Binding a bacterial globin with a nanobody

The starting design is a nanobody (VHH) that rests all three CDR loops against a mostly helical surface of its target, a bacterial globin.

Starting design: QLQLVESGGGLVQAGGSMRLSCAASRNIKDYYVGWHRQAPGKQRELVAKIFYALTDYADSVKGRFTISRDNTKNTVYLQMNSLKVEDTAVYYCAATHIVTKEEYWGQGTQVTVSS

Target: MELSDEQKELFASYRVGDTQYQLAGGEEGCFKLANDFYDQMETLEETQHILSLHPNNLEESRDKLARFLCFYLNGPHLYQEKYGNIQLGAAHAHIPIGSAERDAWLFCMARALDAQPWDQNFKEFLFIRFQTPAHRIQNRP

This is the structural model for those sequences.
Amino acid sequence: MELSDEQKELFASYRVGDTQYQLAGGEEGCFKLANDFYDQMETLEETQHILSLHPNNLEESRDKLARFLCFYLNGPHLYQEKYGNIQLGAAHAHIPIGSAERDAWLFCMARALDAQPWDQNFKEFLFIRFQTPAHRIQNRP
Amino acid sequence: QLQLVESGGGLVQAGGSMRLSCAASRNIKDYYVGWHRQAPGKQRELVAKIFYALTDYADSVKGRFTISRDNTKNTVYLQMNSLKVEDTAVYYCAATHIVTKEEYWGQGTQVTVSS
């Protein structure tokens, strides 16, 4: 991806310390994003397949994503506190996850990001960052 | 149905610039939107595509062409700079839904680069 010099400087500033976590609204903001993500997944026709790969009760899924987001945005290690080490690949090895499932996940995250009251540059930065975990969870073409 | 209408094509001298527009009939946030081109006797090739902040370019146009998106106008642009005779083609706008892969195409706009 080609970024302007101004965008490069702005995106670099987001990576300093816990800036991402603070701009997302801290724990409350990370939890809101995670819950909005699963609300989108439950309602969008396009995401019903990936929804079917989850347990019927999404409370744990919501909590895991919320705590992962806190960690991923350089905030407190709330996932590790409750669930232990983060092992994205191993945790999903028993589920067939190909490019279709990855794209549906990213689609759902894009919709959740659009719902946040955050600056558009920050949302675009985060969507770039979410490519990495989405591709790490993928275990099929 | 999603409808796409290209505009901005025409005749331009080599080294010049031109901007193509692709106006969509409704919101395109859920779609990869891209420009393809087809020169006479050649296969159609992807030139550039955009989804959210993610962009991708054919090697032959990197550094010369810029794709951008204005969601308030449901429009995607292709800014073409340092144009070459080899860029002469019909340019098509296409939208592909990120999940369902449903595909929609515009009618095309001619770009002719003269020496």

All structures and binding effects described here are computed, not measured. Residues are numbered sequentially along each chain, without an antibody numbering scheme.

The binder's CDR2 lies against target Phe127 and its neighbours, while CDR1 and CDR3 gather around target Phe107. Salt bridges join binder Asp30 to target Arg111 and binder Lys101 to target Asp103. Each trial modifies the current lead, the best design so far.

Trial 1. Binder Phe51, in CDR2, rests on target Phe127. Does p.Phe51Leu improve binding?

Prediction: No, a large regression, and Phe51 stays. The variant has no reliable bound position. Leucine may be a poor substitute for an aromatic ring beside Phe127.

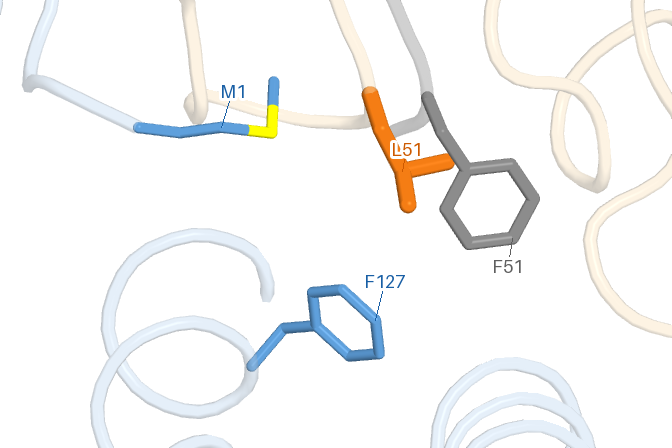
The p.Phe51Leu site, with the old side chain gray, the new one orange, and target Met1 and Phe127 blue. Each close-up shows one of several predicted models, with close polar atoms joined by dashes; the discussion ignores those that don't recur across predictions.

Trial 2. Binder Ala53, in CDR2, touches target Glu124. In CDR3, Ile98 and Val99 meet target Phe107, and Val99 also reaches target Glu46 and Ala104. Following p.Ala53Leu/p.Ile98Met/p.Val99Phe, how does the binder compare with the current lead?

Prediction: It binds worse and is set aside. Its placement is uncertain. Added bulk may crowd the interface, but no single replacement can be blamed.

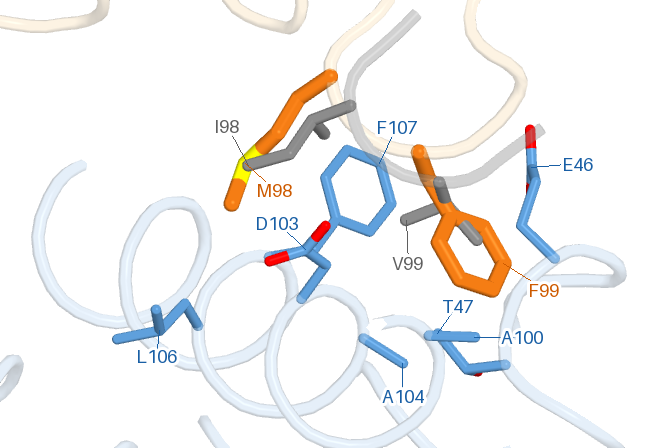
Binder p.Val99Phe and p.Ile98Met, with target Glu46, Asp103, Ala104 and Phe107.

Trial 3. Binder Ala53 offers only a methyl group to target Glu124. After p.Ala53Arg, does the binder bind more or less avidly?

Prediction: Far less avidly, it seems, so Ala53 remains. No dependable complex emerges. Arginine could in principle pair with glutamate, but is perhaps too long for this spot.

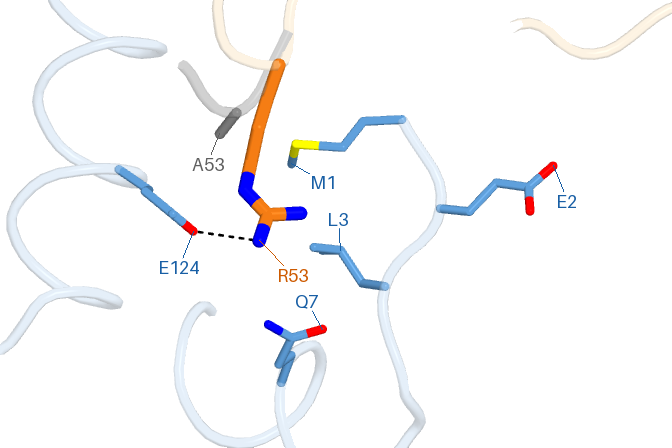
Binder p.Ala53Arg, with target Glu2, Gln7 and Glu124.

Trial 4. Binder Val99 sits among target Glu46, Ala104 and Phe107. Which tag fits p.Val99Trp: better, worse or tie?

Prediction: Worse, by a wide margin, and Val99 is kept. The new contacts cannot be trusted, though the large indole plausibly overfills the space that valine occupies.

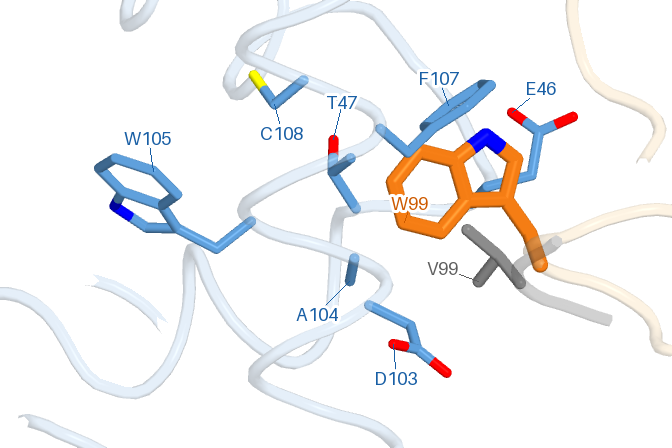
The p.Val99Trp variant laid onto the earlier design's pose, with target Glu46, Ala104 and Phe107.

Trial 5. Binder Ile98 leans on target Phe107. Is it correct to say that p.Ile98Leu outperforms the current lead?

Prediction: No, performance is on par, and Ile98 stays. Leucine also meets Phe107, suggesting that either branching pattern can supply this hydrophobic contact.

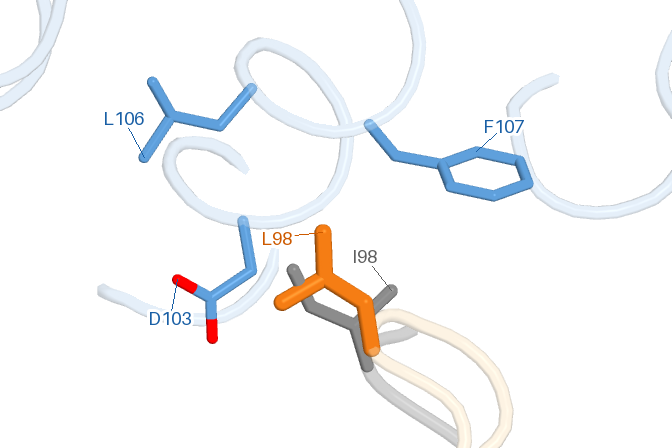
Binder p.Ile98Leu, with target Asp103, Leu106 and Phe107.

Trial 6. Binder Asp30, in CDR1, touches target Phe107 and pairs with target Arg111. Does p.Asp30Leu represent an improvement in binding?

Prediction: No, a regression, so Asp30 is retained. The variant cannot be placed with confidence. Leucine has no charge to offer Arg111, and losing that salt bridge is a likely cost.

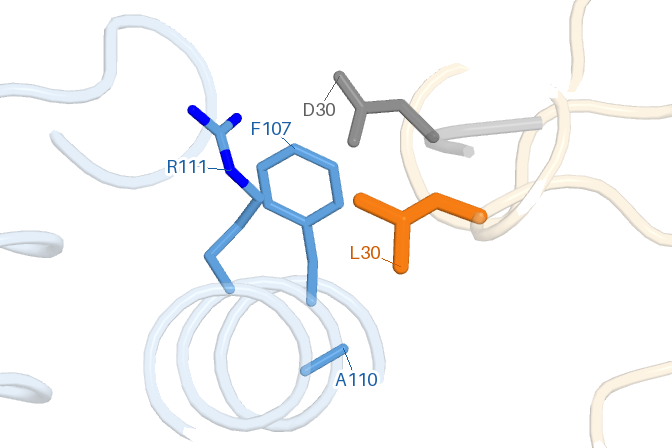
Binder p.Asp30Leu, with target Phe107, Ala110 and Arg111.

Trial 7. The ring of binder Phe51 lies against target Phe127. Following p.Phe51Tyr, how does binding compare with that of the current lead?

Prediction: The variant binds better and becomes the current lead. Tyr51 keeps the Phe127 contact, and binder Ile98 now also touches target Asp103. Retaining a ring probably preserves the packing, though the contacts do not explain what the hydroxyl adds.

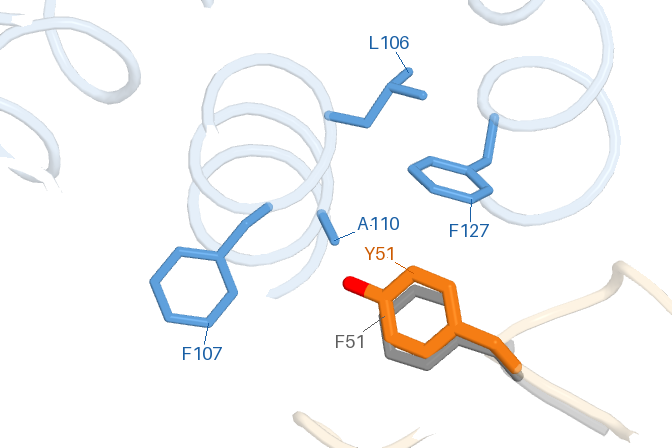
Binder p.Phe51Tyr, with target Phe107, Ala110 and Phe127.

Trial 8. In the current lead, binder Ala53 touches target Glu124 and Ile128. After p.Ala53Pro, is the target bound more or less avidly?

Prediction: Much less avidly, it appears, and proline is dropped. No credible binding arrangement is found. Proline restricts the backbone and lacks an amide hydrogen, so it may distort CDR2.

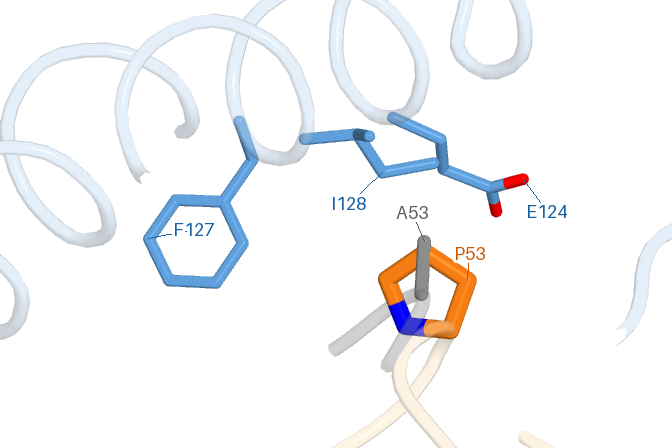
Binder p.Ala53Pro, with target Glu124, Phe127 and Ile128.

Trial 9. Binder Tyr52, in CDR2, contacts target Ala110 and Phe127 and hydrogen-bonds to target Asp114. In CDR3, His97 touches target Phe107, while Val99 meets target Glu46, Ala104 and Phe107. Is p.Tyr52Glu/p.His97Val/p.Val99Tyr better, worse or a tie?

Prediction: Far worse, and none of the three is kept. The bound geometry is unresolved. Binder Glu52 might repel target Asp114, and Tyr99 might be too bulky, but their effects cannot be separated.

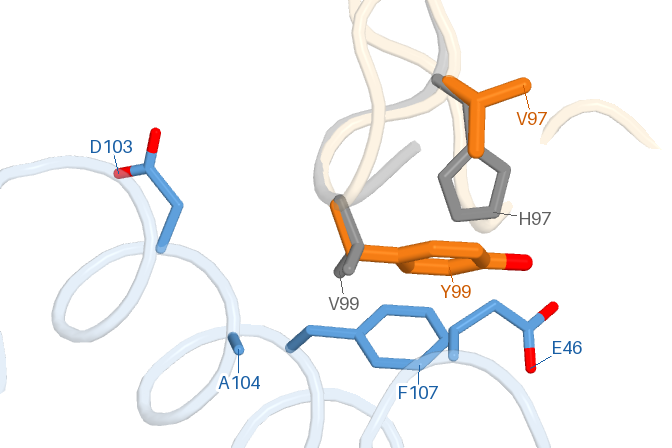
Binder p.Val99Tyr and p.His97Val, laid onto the earlier design's pose, with target Glu46, Asp103, Ala104 and Phe107.

Trial 10. Binder Thr100, in CDR3, rests against target Glu46. Is it correct that p.Thr100Arg outperforms the current lead?

Prediction: No, the two are about level, so Thr100 stays. Arg100 keeps the contact and adds a salt bridge to Glu46. The cost of desolvating and ordering a flexible side chain may cancel that gain.

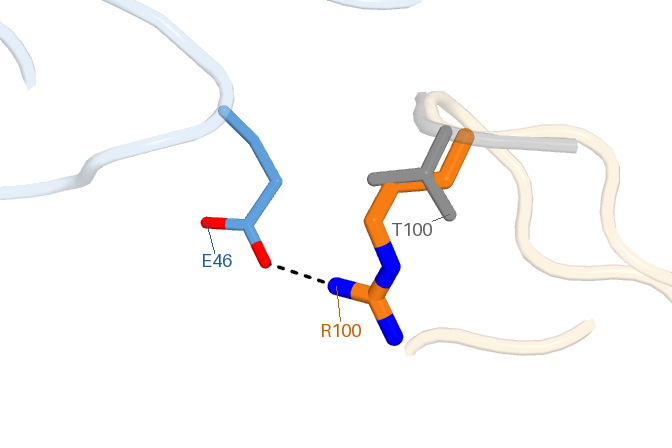
Binder p.Thr100Arg, with target Glu46.

Trial 11. The methyl group of binder Ala53 meets target Glu124 and Ile128. Does p.Ala53Tyr improve binding?

Prediction: No, a regression, leaving the current lead unchanged. Tyr53 touches target Glu124 and Gln120 and hydrogen-bonds to the latter, while binder Tyr52 gains packing against target Asp114. However, the Ile128 contact disappears, suggesting that the ring fits poorly where alanine sat.

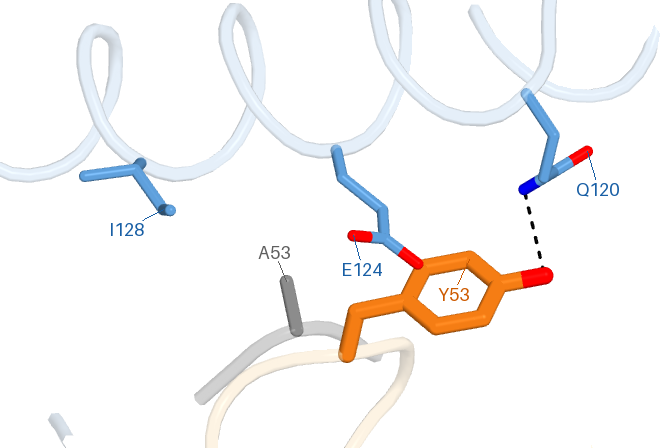
Binder p.Ala53Tyr, with target Gln120, Glu124 and Ile128.

Trial 12. Binder Ala53 still lies against target Glu124 and Ile128. Following p.Ala53Val, how does the binder compare with the current lead?

Prediction: It binds better, and Val53 is carried forward with Tyr51. Valine touches the same two target residues. Its compact, hydrophobic side chain probably fills the space more fully without crowding it.

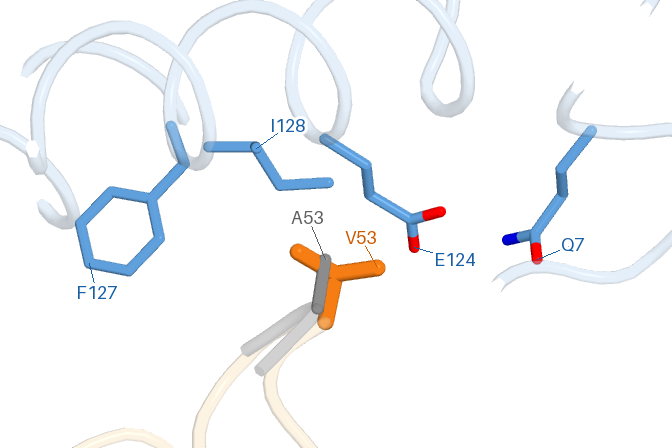
Binder p.Ala53Val, with target Glu124, Phe127 and Ile128.

Trial 13. Binder Tyr52 touches target Ala110, Glu124 and Phe127 and hydrogen-bonds to target Asp114. Binder Tyr57 (CDR2) and Thr96 (CDR3) make no consistent contact. Is it correct to say that p.Tyr52Arg/p.Tyr57His/p.Thr96Ser outperforms the current lead?

Prediction: Yes, it does, and all three replacements are kept. Arg52 retains Ala110 and Phe127, loses Glu124 and forms a salt bridge with Asp114. His57 only grazes target Glu2, and Ser96 has no steady partner. Binder Lys29 now touches target Arg111, whose positive charge lies close to those of both Lys29 and Arg52. The salt bridge may outweigh this repulsion, but no replacement is tested alone.

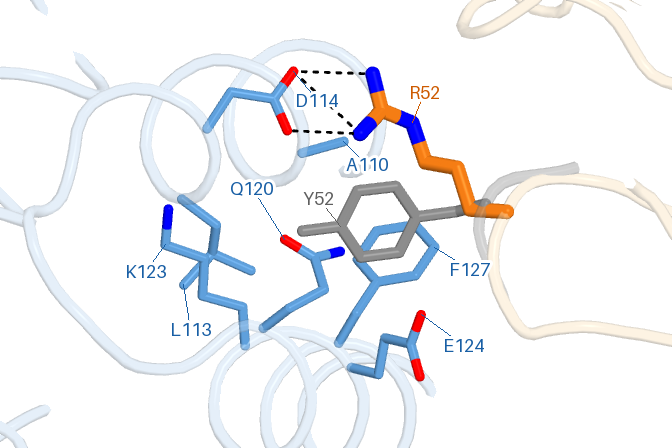
Binder p.Tyr52Arg, with target Ala110, Asp114, Glu124 and Phe127.

Trial 14. Binder Val53 sits against target Glu124 and Ile128. After p.Val53Lys, does the binder bind more or less avidly?

Prediction: Far less avidly, it seems, so Val53 remains. Lys53 touches Glu124 without forming a salt bridge and loses Ile128. As with arginine here, a long, charged side chain appears ill-suited to the site.

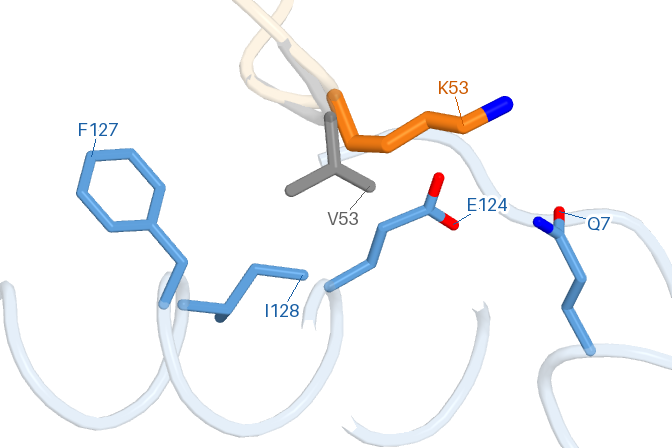
Binder p.Val53Lys, with target Glu124, Phe127 and Ile128.

Trial 15. Binder Tyr51 and Arg52 both touch target Phe127. Arg52 also meets target Ala110 and pairs with Asp114, close to Arg111. Binder Ile98 contacts target Asp103 and Phe107. Which tag fits p.Tyr51Phe/p.Arg52Tyr/p.Ile98Pro: better, worse or tie?

Prediction: Much worse, and the current lead stands. Phe51 touches Ala110 and Phe127, Tyr52 meets Ala110 and Asp114 with no salt bridge, and Pro98 keeps only Phe107. Binder Val53 trades target Ile128 for Lys123, and binder Lys29 leaves target Arg111. Binder Asp30 and Asp59 approach the like charges of target Glu46 and Glu2, respectively. The interface seems to shift, perhaps through both the reversions and a proline-constrained CDR3.

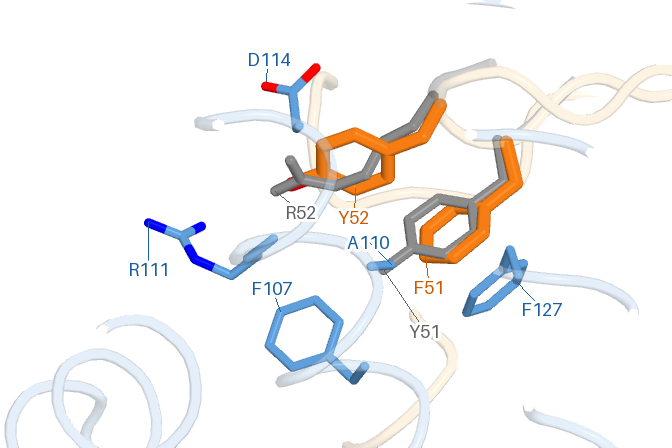
Binder p.Arg52Tyr and p.Tyr51Phe, with the old binder laid onto the new pose, beside target Ala110, Arg111, Asp114 and Phe127.

The best design overall comes from trial 13 and carries p.Phe51Tyr/p.Tyr52Arg/p.Ala53Val/p.Tyr57His/p.Thr96Ser. It is predicted to bind far better than the starting design, with a confidently modelled interface.

Final design: QLQLVESGGGLVQAGGSMRLSCAASRNIKDYYVGWHRQAPGKQRELVAKIYRVLTDHADSVKGRFTISRDNTKNTVYLQMNSLKVEDTAVYYCAASHIVTKEEYWGQGTQVTVSS

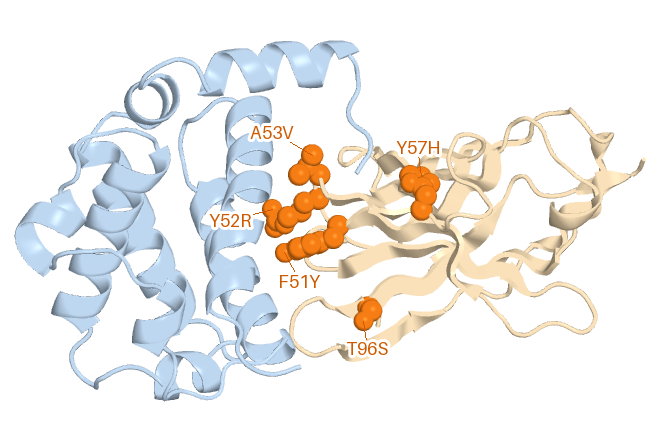
The whole final complex, with the target pale blue, the binder pale orange, and side chains that differ from the start as orange spheres.

Against this target, the predictions favor a binder that covers target Phe107 and Phe127 and places salt bridges around them. In CDR2, they favor an aromatic residue at 51, preferably tyrosine, against target Phe127, and a compact hydrophobic one at 53, preferably valine, against target Glu124 and Ile128. Binder Arg52 pairs with target Asp114, though its benefit is seen only alongside other replacements. Binder Leu54, never varied, covers target Met1, Phe127 and Gln131.

Around target Phe107, the predictions favor isoleucine or leucine at binder position 98, valine at 99, and aspartate at 30 to pair with target Arg111. Binder His97 also touches that ring, and binder Lys29 and Lys101 pair with target Asp114 and Asp103, respectively, though their individual worth is untested.

The predictions argue against leucine at binder positions 30 or 51, proline or long or bulky side chains at 53, and aromatic rings at 99. Glutamate at 52 and proline at 98 are suspect, but only from combined trials. An extra salt bridge or hydrogen bond does not by itself ensure better predicted binding.